# Shaping a minibinder for a pyridoxamine 5'-phosphate oxidase family protein

A lysine near the end of the target's chain stands out at this site, within reach of several acidic side chains on the starting binder. The target is a pyridoxamine 5'-phosphate oxidase family protein from Dehalogenimonas etheniformans, and the binder is an 80-residue helical miniprotein.

Target sequence: MVLRTSKGVAAVRNIIINQLFAVLTTTNANQPHCNLIAFVITDNLKTIVFATIRNTQKYINLVQNPLVSLLIDNRTNQPSDISNASAVTVFGLASEVSDEKARYADQLIQRYPRLAEFIKQADTAIVTISISHYLLSDFHNTKRIKVK

Starting binder: DKFIKKIKKAIKDLLKATKKLKKAAKKGSLEAAEKYQKFRTALAIAIMRLRVAAEKKGDDALADFFDDMDDELIDLQESQ

Folding the sequences together gives this model.
């Protein structure tokens, strides 16, 4: 089911902007790999940006298969999550930035000033995720959200 | 533009081929299921790259076309 209402987009935005970290999922053939990333998202909800050391499993994976997903949720790890928690799954195409690397790095540093040295390291790649669609889910429902 | 028309036709033809592969996979052949998933994955990457290229050129109509093709592929993957 594709949901294109402003309510669904607003819900997706609200979850994403209020979470510091996302779970990135990449694959090595049929082996999934999950890890936390710090990220920024563009105002139009079409691009996520993050940084990674190139000598990591996530980078090796996304170069070989650029289809990635992210999980971003607002769970508190309390029983009330059954009723109150929501999650956003992001599906997209990962690509290392070759142009405008400094501009994207500055956006990440603005949100995460304490990561500035990590982001600036020569072996750190800046990666964009061009977003295909979102899933917005809770315990009872899942809805596909496509941003135009 | 004749080049853009050829690309659009190629993507539509590849979507038709992907639908045929899914029908074969539903018949229970493990080999067909693996072929479908590889073909679908390659097509999804190609469509998304074409959408990004169209967006960089500012060609919104072309970007929308590839976005629609991406939607069709997502629908196909999620169908029973």
């Amino acid at each position: 089911m594709v949901l294109r209402t402003s309510k669904g987009v607003a819900a997706v935005r609200n979850i994403i902007i209020n979470q510091l970290f996302a779970v990135l999922t990449t694959t090595n053939a049929n082996q999934p790999h999950c890890n936390l990333i710090a990220f920024v998202i563009t105002d139009n909800l079409k691009t996520i940006v993050f940084a990674t050391i190139r000598n990591t499993q996530k980078y090796i994976n996304l170069v070989q298969n650029p289809l990635v997903s992210l999980l971003i949720d607002n769970r508190t790890n309390q029983p009330s999550d059954i009723s109150n928690a929501s999650a956003v799954t992001v599906f997209g195409l990962a690509s290392e930035v070759s142009d405008e690397k400094a501009r994207y790095a500055d956006q990440l540093i603005q949100r995460y000033p304490r990561l500035a040295e990590f982001i600036k390291q020569a072996d750190t790649a800046i990666v964009t995720i061009s977003i295909s669609h979102y899933l917005l889910s809770d315990f009872h429902n899942t809805k596909r959200i496509k941003v135009k | 533009d004749k080049f853009i028309k050829k690309i659009k036709k190629a993507i539509k033809d590849l979507l038709k081929a992907t639908k045929k592969l899914k029908k074969a996979a539903k018949k229970g052949s493990l080999e067909a299921a693996e072929k479908y998933q590889k073909f679908r994955t390659a097509l999804a990457i190609a469509i998304m790259r074409l959408r990004v290229a169209a967006e960089k050129k500012g060609d919104d109509a072309l970007a929308d076309f590839f976005d629609d093709m991406d939607d069709e592929l997502i629908d196909l993957q999620e169908s029973q």

The binder's second helix lies across the target's Pro66, Leu67, Leu93 and the strand from Ser130 to Ser132. Its third helix faces the target's positively charged Arg4, Arg144, Lys146 and Lys148.

All structures and binding effects here come from computation, and only experiments could confirm them. Each step makes replacements in the binder and is compared with the baseline, the best design so far.

## Step 1

Q: What happens on changing alanine 44 to arginine and arginine 49 to lysine?

A: Predicted binding is weaker, so the baseline stays. Arg44 only grazes the target's Leu67 and Ser132, where alanine had no lasting contact. Lys49 keeps a faint touch on target Leu93 but leaves Pro66. The binder's Asp70 also loses its salt bridge to target Lys146, which may matter, though the two replacements cannot be judged separately.

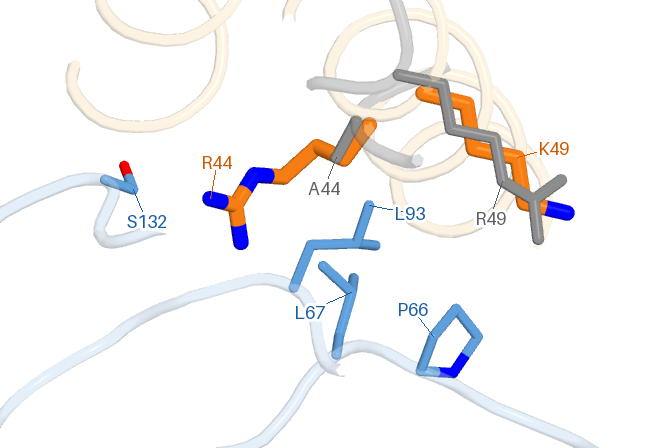
Alanine 44 to arginine and arginine 49 to lysine, near target Pro66, Leu67, Leu93 and Ser132, with old side chains gray, new ones orange and target residues blue. Dashes in these pictures mark polar contacts in a single prediction; the text goes by what most predictions agree on, which may be fewer bonds.

## Step 2

Q: How does aspartate 68 to tyrosine fare?

A: It is predicted to be neutral and is not kept. Asp68 forms a salt bridge with the target's Lys148, while tyrosine finds no stable partner. That bridge seems dispensable, perhaps because a lysine at the chain's end is mobile and exposed to water.

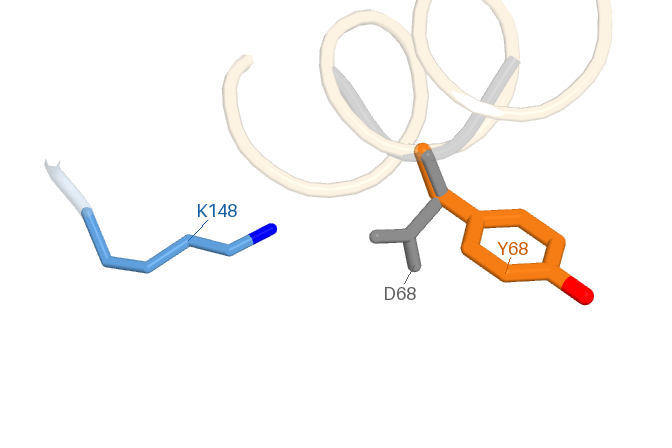
Aspartate 68 to tyrosine, with target Lys148.

## Step 3

Q: What about arginine 49 to isoleucine with glutamate 78 to aspartate?

A: The predicted effect is negative, and both are dropped. Ile49 brushes the target's Leu93 but no longer Pro66. Asp78, though shorter than glutamate, still pairs with target Arg144. Elsewhere, the binder's Asp67 loses its bridge to target Lys148. These small shifts do not clearly explain the result.

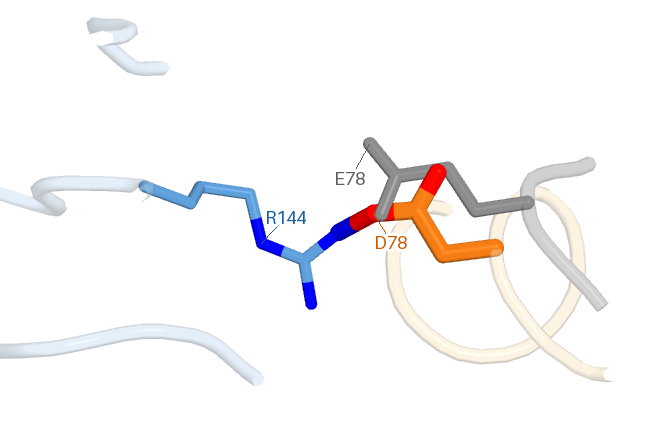
Glutamate 78 to aspartate, with target Arg144.

## Step 4

Q: What does isoleucine 45 to arginine do?

A: The design is less likely to bind, by the model, so isoleucine stays. Ile45 nestles against the target's Pro66, Leu67 and Leu93, whereas arginine misses Leu93. A flexible, charged side chain probably covers this nonpolar patch less well than a branched hydrocarbon.

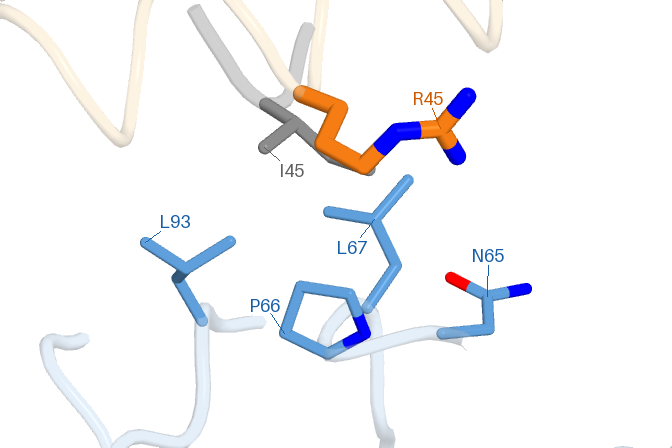
Isoleucine 45 to arginine, with target Pro66, Leu67 and Leu93.

## Step 5

Q: And alanine 44 to glutamine?

A: This is a predicted gain and becomes the baseline. Alanine makes no lasting contact, but glutamine is long enough to rest against the target's Leu67. The binder's Arg51 also gains a hydrogen bond to target Ser130. Glutamine plausibly extends the contact surface without bringing more positive charge to a basic site.

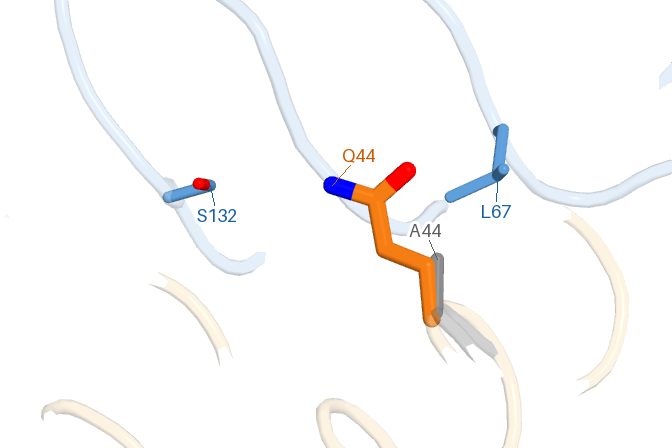
Alanine 44 to glutamine, with target Leu67 and Ser132.

## Step 6

Q: What follows from valine 52 to alanine plus aspartate 67 to tryptophan?

A: The pair is predicted to be deleterious and is discarded. Ala52 gives up valine's light touch on the target's Ser130. Trp67 spreads over target Lys46, Lys146, Val147 and Lys148, but cannot form aspartate's salt bridge to Lys146. Broader contact may be a poor trade for charge pairing, although either replacement could be responsible.

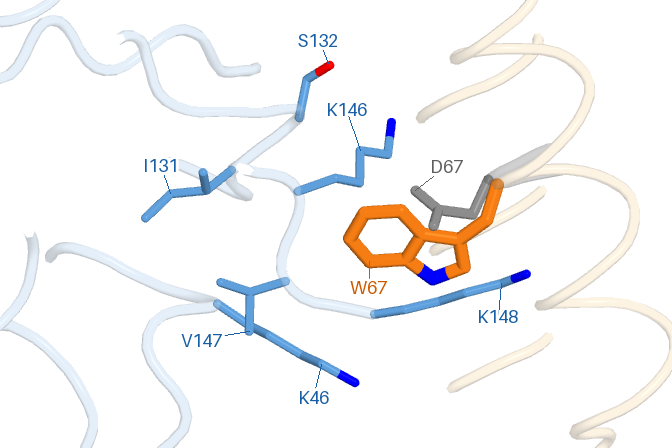
Aspartate 67 to tryptophan, with target Lys46, Lys146, Val147 and Lys148.

## Step 7

Q: How do isoleucine 45 to valine and aspartate 71 to alanine compare with the baseline?

A: Predicted binding is about the same, and neither is kept. Valine retains isoleucine's contacts with the target's Pro66, Leu67 and Leu93. Ala71 still touches target Lys146, without the salt bridge, and binder Gln44 slips off target Leu67. Unless opposing effects cancel, position 45 accepts a smaller branched residue and position 71 needs no charge.

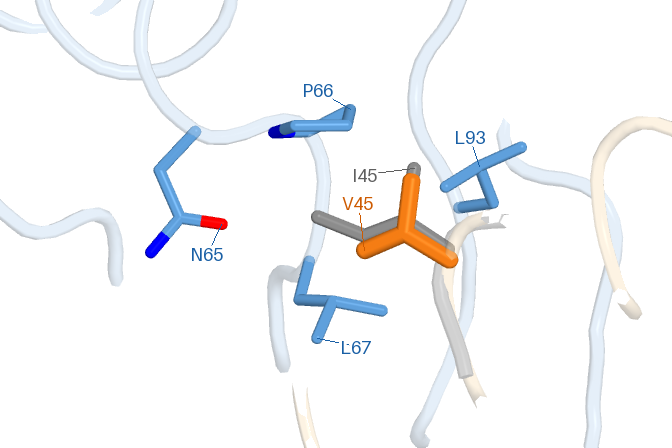
Isoleucine 45 to valine, with target Pro66, Leu67 and Leu93.

## Step 8

Q: What is the effect of arginine 51 to aspartate?

A: Predicted binding is much weaker, and arginine is retained. Arg51 hydrogen-bonds to the target's Ser130 and the backbone of Ile131, while the short aspartate holds on to nothing. Those bonds apparently outweigh any repulsion between arginine and the nearby target Lys146.

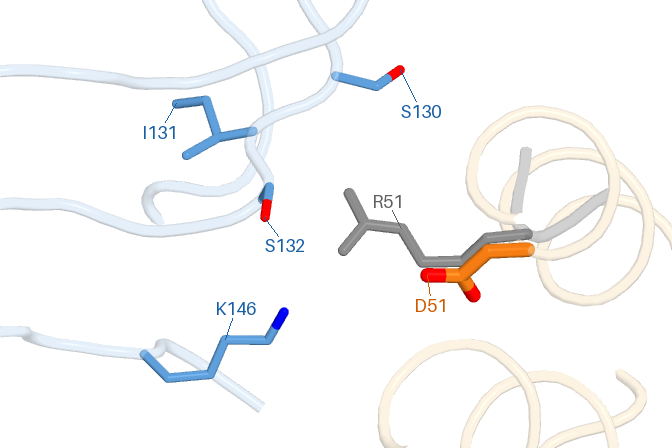
Arginine 51 to aspartate, with target Ser130, Ile131 and Lys146.

## Step 9

Q: What comes of glutamine 44 to arginine with arginine 49 to phenylalanine?

A: The result is a large predicted loss, leaving the baseline unchanged. Arg44 trades contact with the target's Leu67 for a hydrogen bond to Ser132, and Phe49 settles against target Leu93. As in step 1, binder Asp70 loses its bridge to target Lys146. Arg44 may disturb that pairing, but both steps also alter position 49.

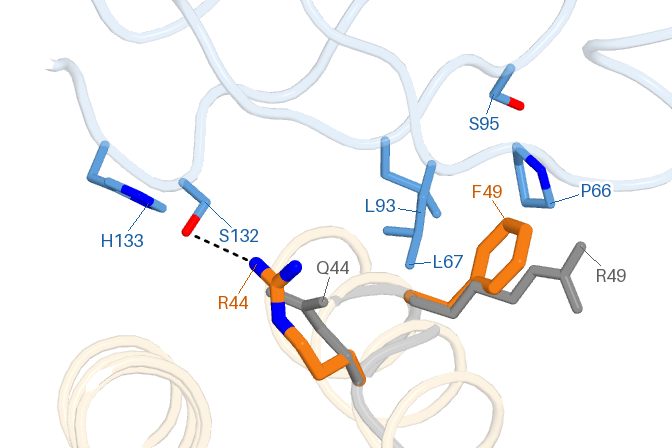
Glutamine 44 to arginine and arginine 49 to phenylalanine, with target Leu67, Leu93 and Ser132.

## Step 10

Q: How does aspartate 67 to threonine turn out?

A: Its predicted effect is negative, so aspartate remains. Threonine merely skims the target's Lys146 and Lys148, forfeiting the salt bridge to Lys146. Binder Arg51 also loses its bond to target Ser130. A hydroxyl group seems an inadequate substitute for a negative charge between these lysines.

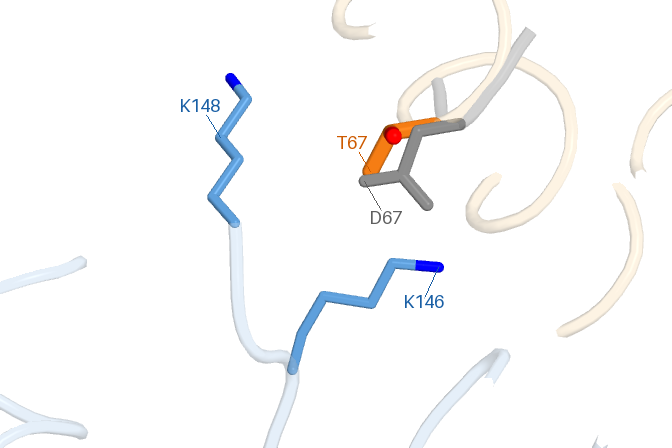
Aspartate 67 to threonine, with target Lys146 and Lys148.

## Step 11

Q: What about isoleucine 45 to lysine alongside glutamate 78 to histidine?

A: Together they are predicted to be deleterious, and neither is adopted. Lys45 misses the target's Leu93, as arginine did. His78 lies against target Arg144 and hydrogen-bonds to it, replacing a salt bridge. Binder Gln44 also leaves target Leu67. The echo of step 4 suggests position 45 contributes, but histidine's share is unknown.

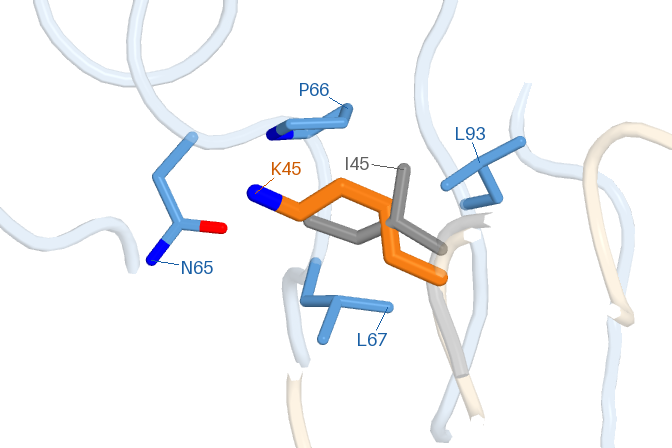
Isoleucine 45 to lysine, with target Pro66, Leu67 and Leu93.

## Step 12

Q: What happens with aspartate 67 to histidine?

A: The design is far less likely to bind, by the model, and is set aside. Histidine leans on the target's Lys146 and Lys148 without a salt bridge. Farther away, binder Gln44 releases target Leu67, and binder Arg51 loses its bond to target Ser130. As with threonine and tryptophan, the missing negative charge is a likely cause.

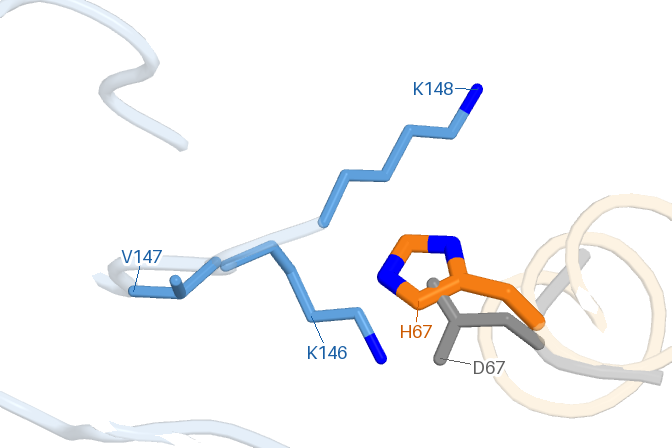
Aspartate 67 to histidine, with target Lys146 and Lys148.

## Step 13

Q: How does methionine 48 to leucine fare?

A: Predicted binding is stronger, and Leu48 joins Gln44 in the baseline. Leucine keeps methionine's contacts with the target's Leu93 and Ser132 but drops Ser130. The contacts alone do not explain the gain. A compact, less flexible side chain may simply sit better against these strands.

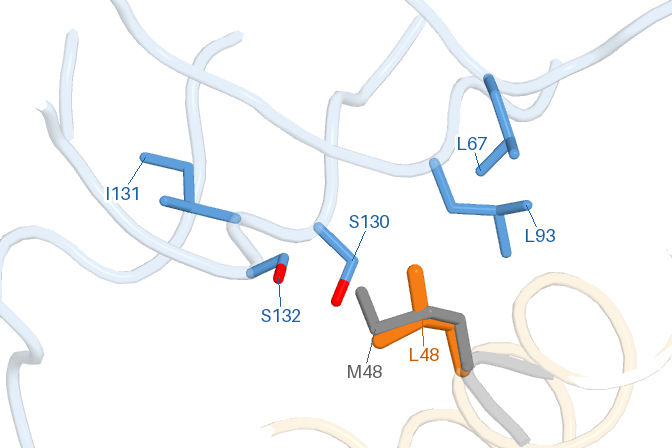
Methionine 48 to leucine, with target Leu93, Ser130 and Ser132.

## Step 14

Q: And aspartate 71 to leucine?

A: The predicted effect is neutral, so the baseline holds. Asp71 bridges to the target's Arg4, Lys146 and Lys148. Leucine instead makes nonpolar contact with target Val2 and Lys146, perhaps enough to compensate. At target Arg144, binder Asp75 loses its bridge while binder Glu78 adds close contact.

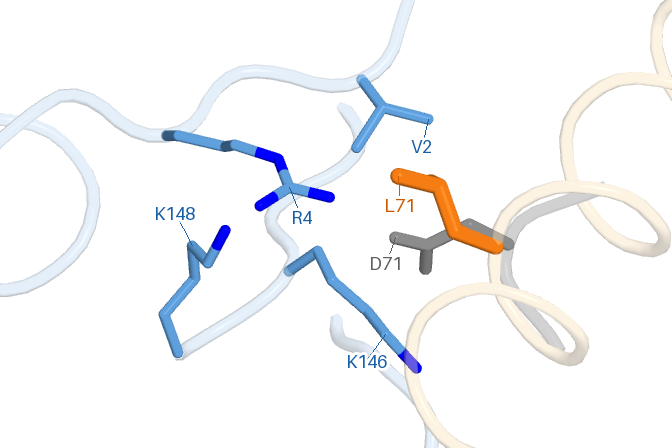
Aspartate 71 to leucine, with target Val2, Arg4, Lys146 and Lys148.

## Step 15

Q: What does leucine 48 to tyrosine bring?

A: It brings a large predicted loss, and leucine stays. Tyrosine keeps the contacts with the target's Leu93 and Ser132, adds Leu67 and Gly92, and hydrogen-bonds to Ser132. Extra contacts need not mean a better fit: the bulky ring may crowd the space between helix and strands.

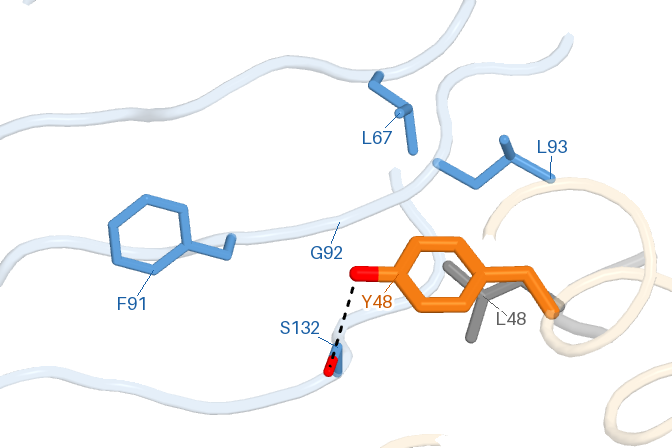
Leucine 48 to tyrosine, with target Leu67, Gly92, Leu93 and Ser132.

## Step 16

Q: What results from arginine 51 to alanine with aspartate 67 to serine?

A: The pair is predicted to be strongly deleterious and is rejected. Alanine loses arginine's hydrogen bonds to the target's Ser130 and Ile131. Serine offers a hydrogen bond to target Lys146 in place of salt bridges to Lys146 and Lys148. Earlier single replacements suggest that both changes contribute.

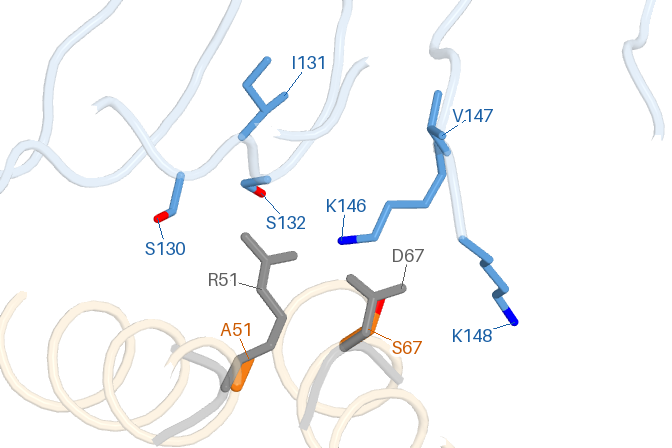
Arginine 51 to alanine and aspartate 67 to serine, with target Ser130, Ile131, Lys146 and Lys148.

## Step 17

Q: What is the outcome of aspartate 70 to glutamine?

A: Predicted binding is much weaker, so Asp70 is kept. Aspartate both hydrogen-bonds to the target's Ser132 and pairs with Lys146, while glutamine only rests against Ser132. A short, charged side chain appears well suited to linking these partners.

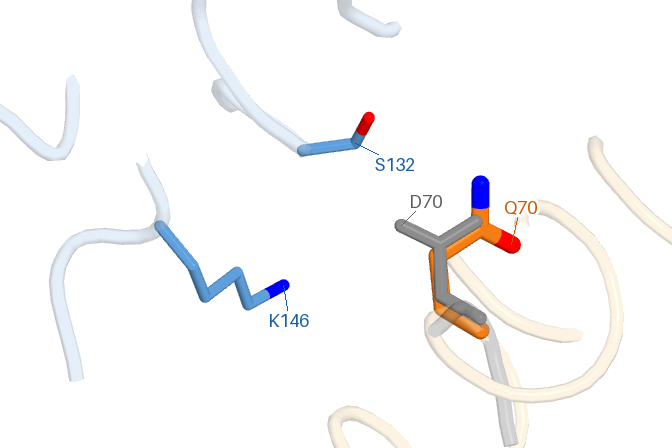
Aspartate 70 to glutamine, with target Ser132 and Lys146.

## Step 18

Q: What happens when threonine 41 to asparagine accompanies aspartate 71 to leucine?

A: The combination is predicted to be beneficial, and both enter the baseline. Asn41 sits against the target's Leu67, which threonine only brushed. Leu71 again swaps salt bridges for contact with target Val2 and Lys146. Binder Gln44 gains a hydrogen bond to target Ser132, while target Arg144 bonds to the backbone of binder Ile74 and lies against binder Glu78. Since Leu71 alone was neutral, the gain probably comes from Asn41 or from the pairing.

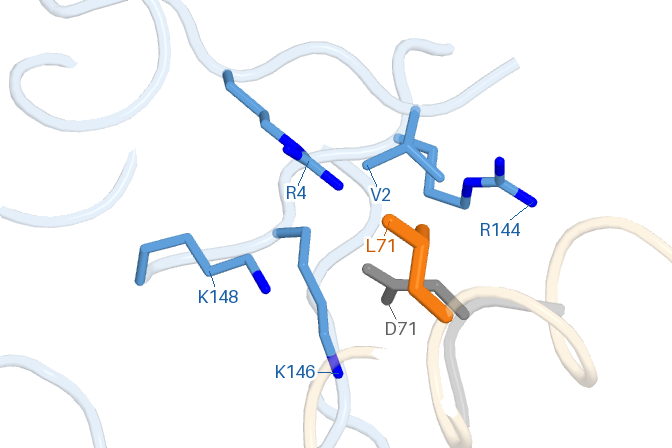
Aspartate 71 to leucine, with target Val2, Arg4, Arg144, Lys146 and Lys148.

## Step 19

Q: How does arginine 51 to glycine compare?

A: It is a predicted loss and is not adopted. With no side chain, glycine cannot bond to the target's Ser130 or Ile131. Binder Gln44 also loses its bond to target Ser132, and binder Asp67 its bridge to target Lys148. This again suggests that arginine's reach helps hold the interface together.

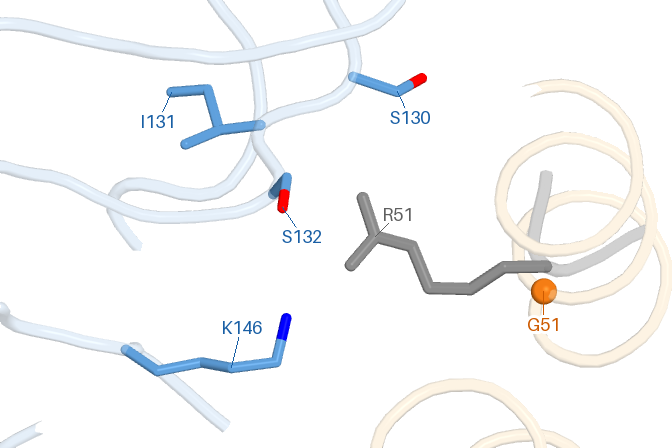
Arginine 51 to glycine, with target Ser130, Ile131 and Lys146.

## The resulting design

The best design overall comes from step 18 and carries Asn41, Gln44, Leu48 and Leu71. Its predicted binding is much stronger than the starting binder's, and its interface is modelled with confidence.

Final binder: DKFIKKIKKAIKDLLKATKKLKKAAKKGSLEAAEKYQKFRNALQIAILRLRVAAEKKGDDALADFFDDMDLELIDLQESQ

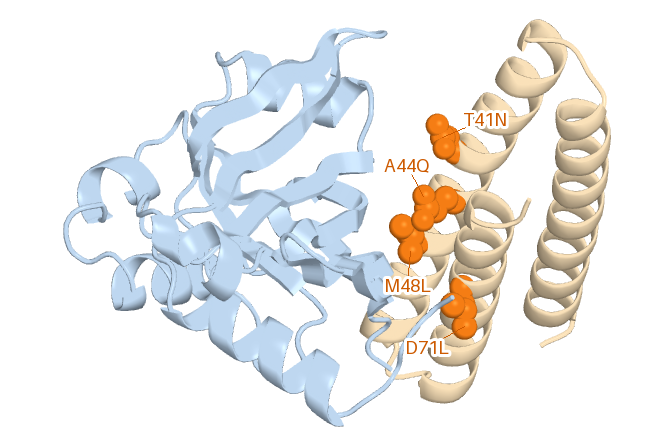
The final complex, with the target pale blue, the binder pale orange and side chains that differ from the start as orange spheres.

## What this target wants

On the binder's second helix, the predictions favor compact nonpolar residues: isoleucine, or perhaps valine, at 45 over the target's Pro66, Leu67 and Leu93, and leucine at 48. Uncharged amides suit the edge by target Leu67, with glutamine at 44 and probably asparagine at 41. Position 51 calls for arginine, reaching target Ser130 and the Ile131 backbone.

On the third helix, they favor aspartates at 67 and 70, both paired with target Lys146. Charge appears optional at 68 and 71. The binder's Ile74, Asp75 and Glu78 meet target Arg144, but none was tested alone.

The predictions argue against positive charge at 45, a bulky ring at 48, short residues at 51 and uncharged ones at 67 or 70, even when a replacement touches more of the target.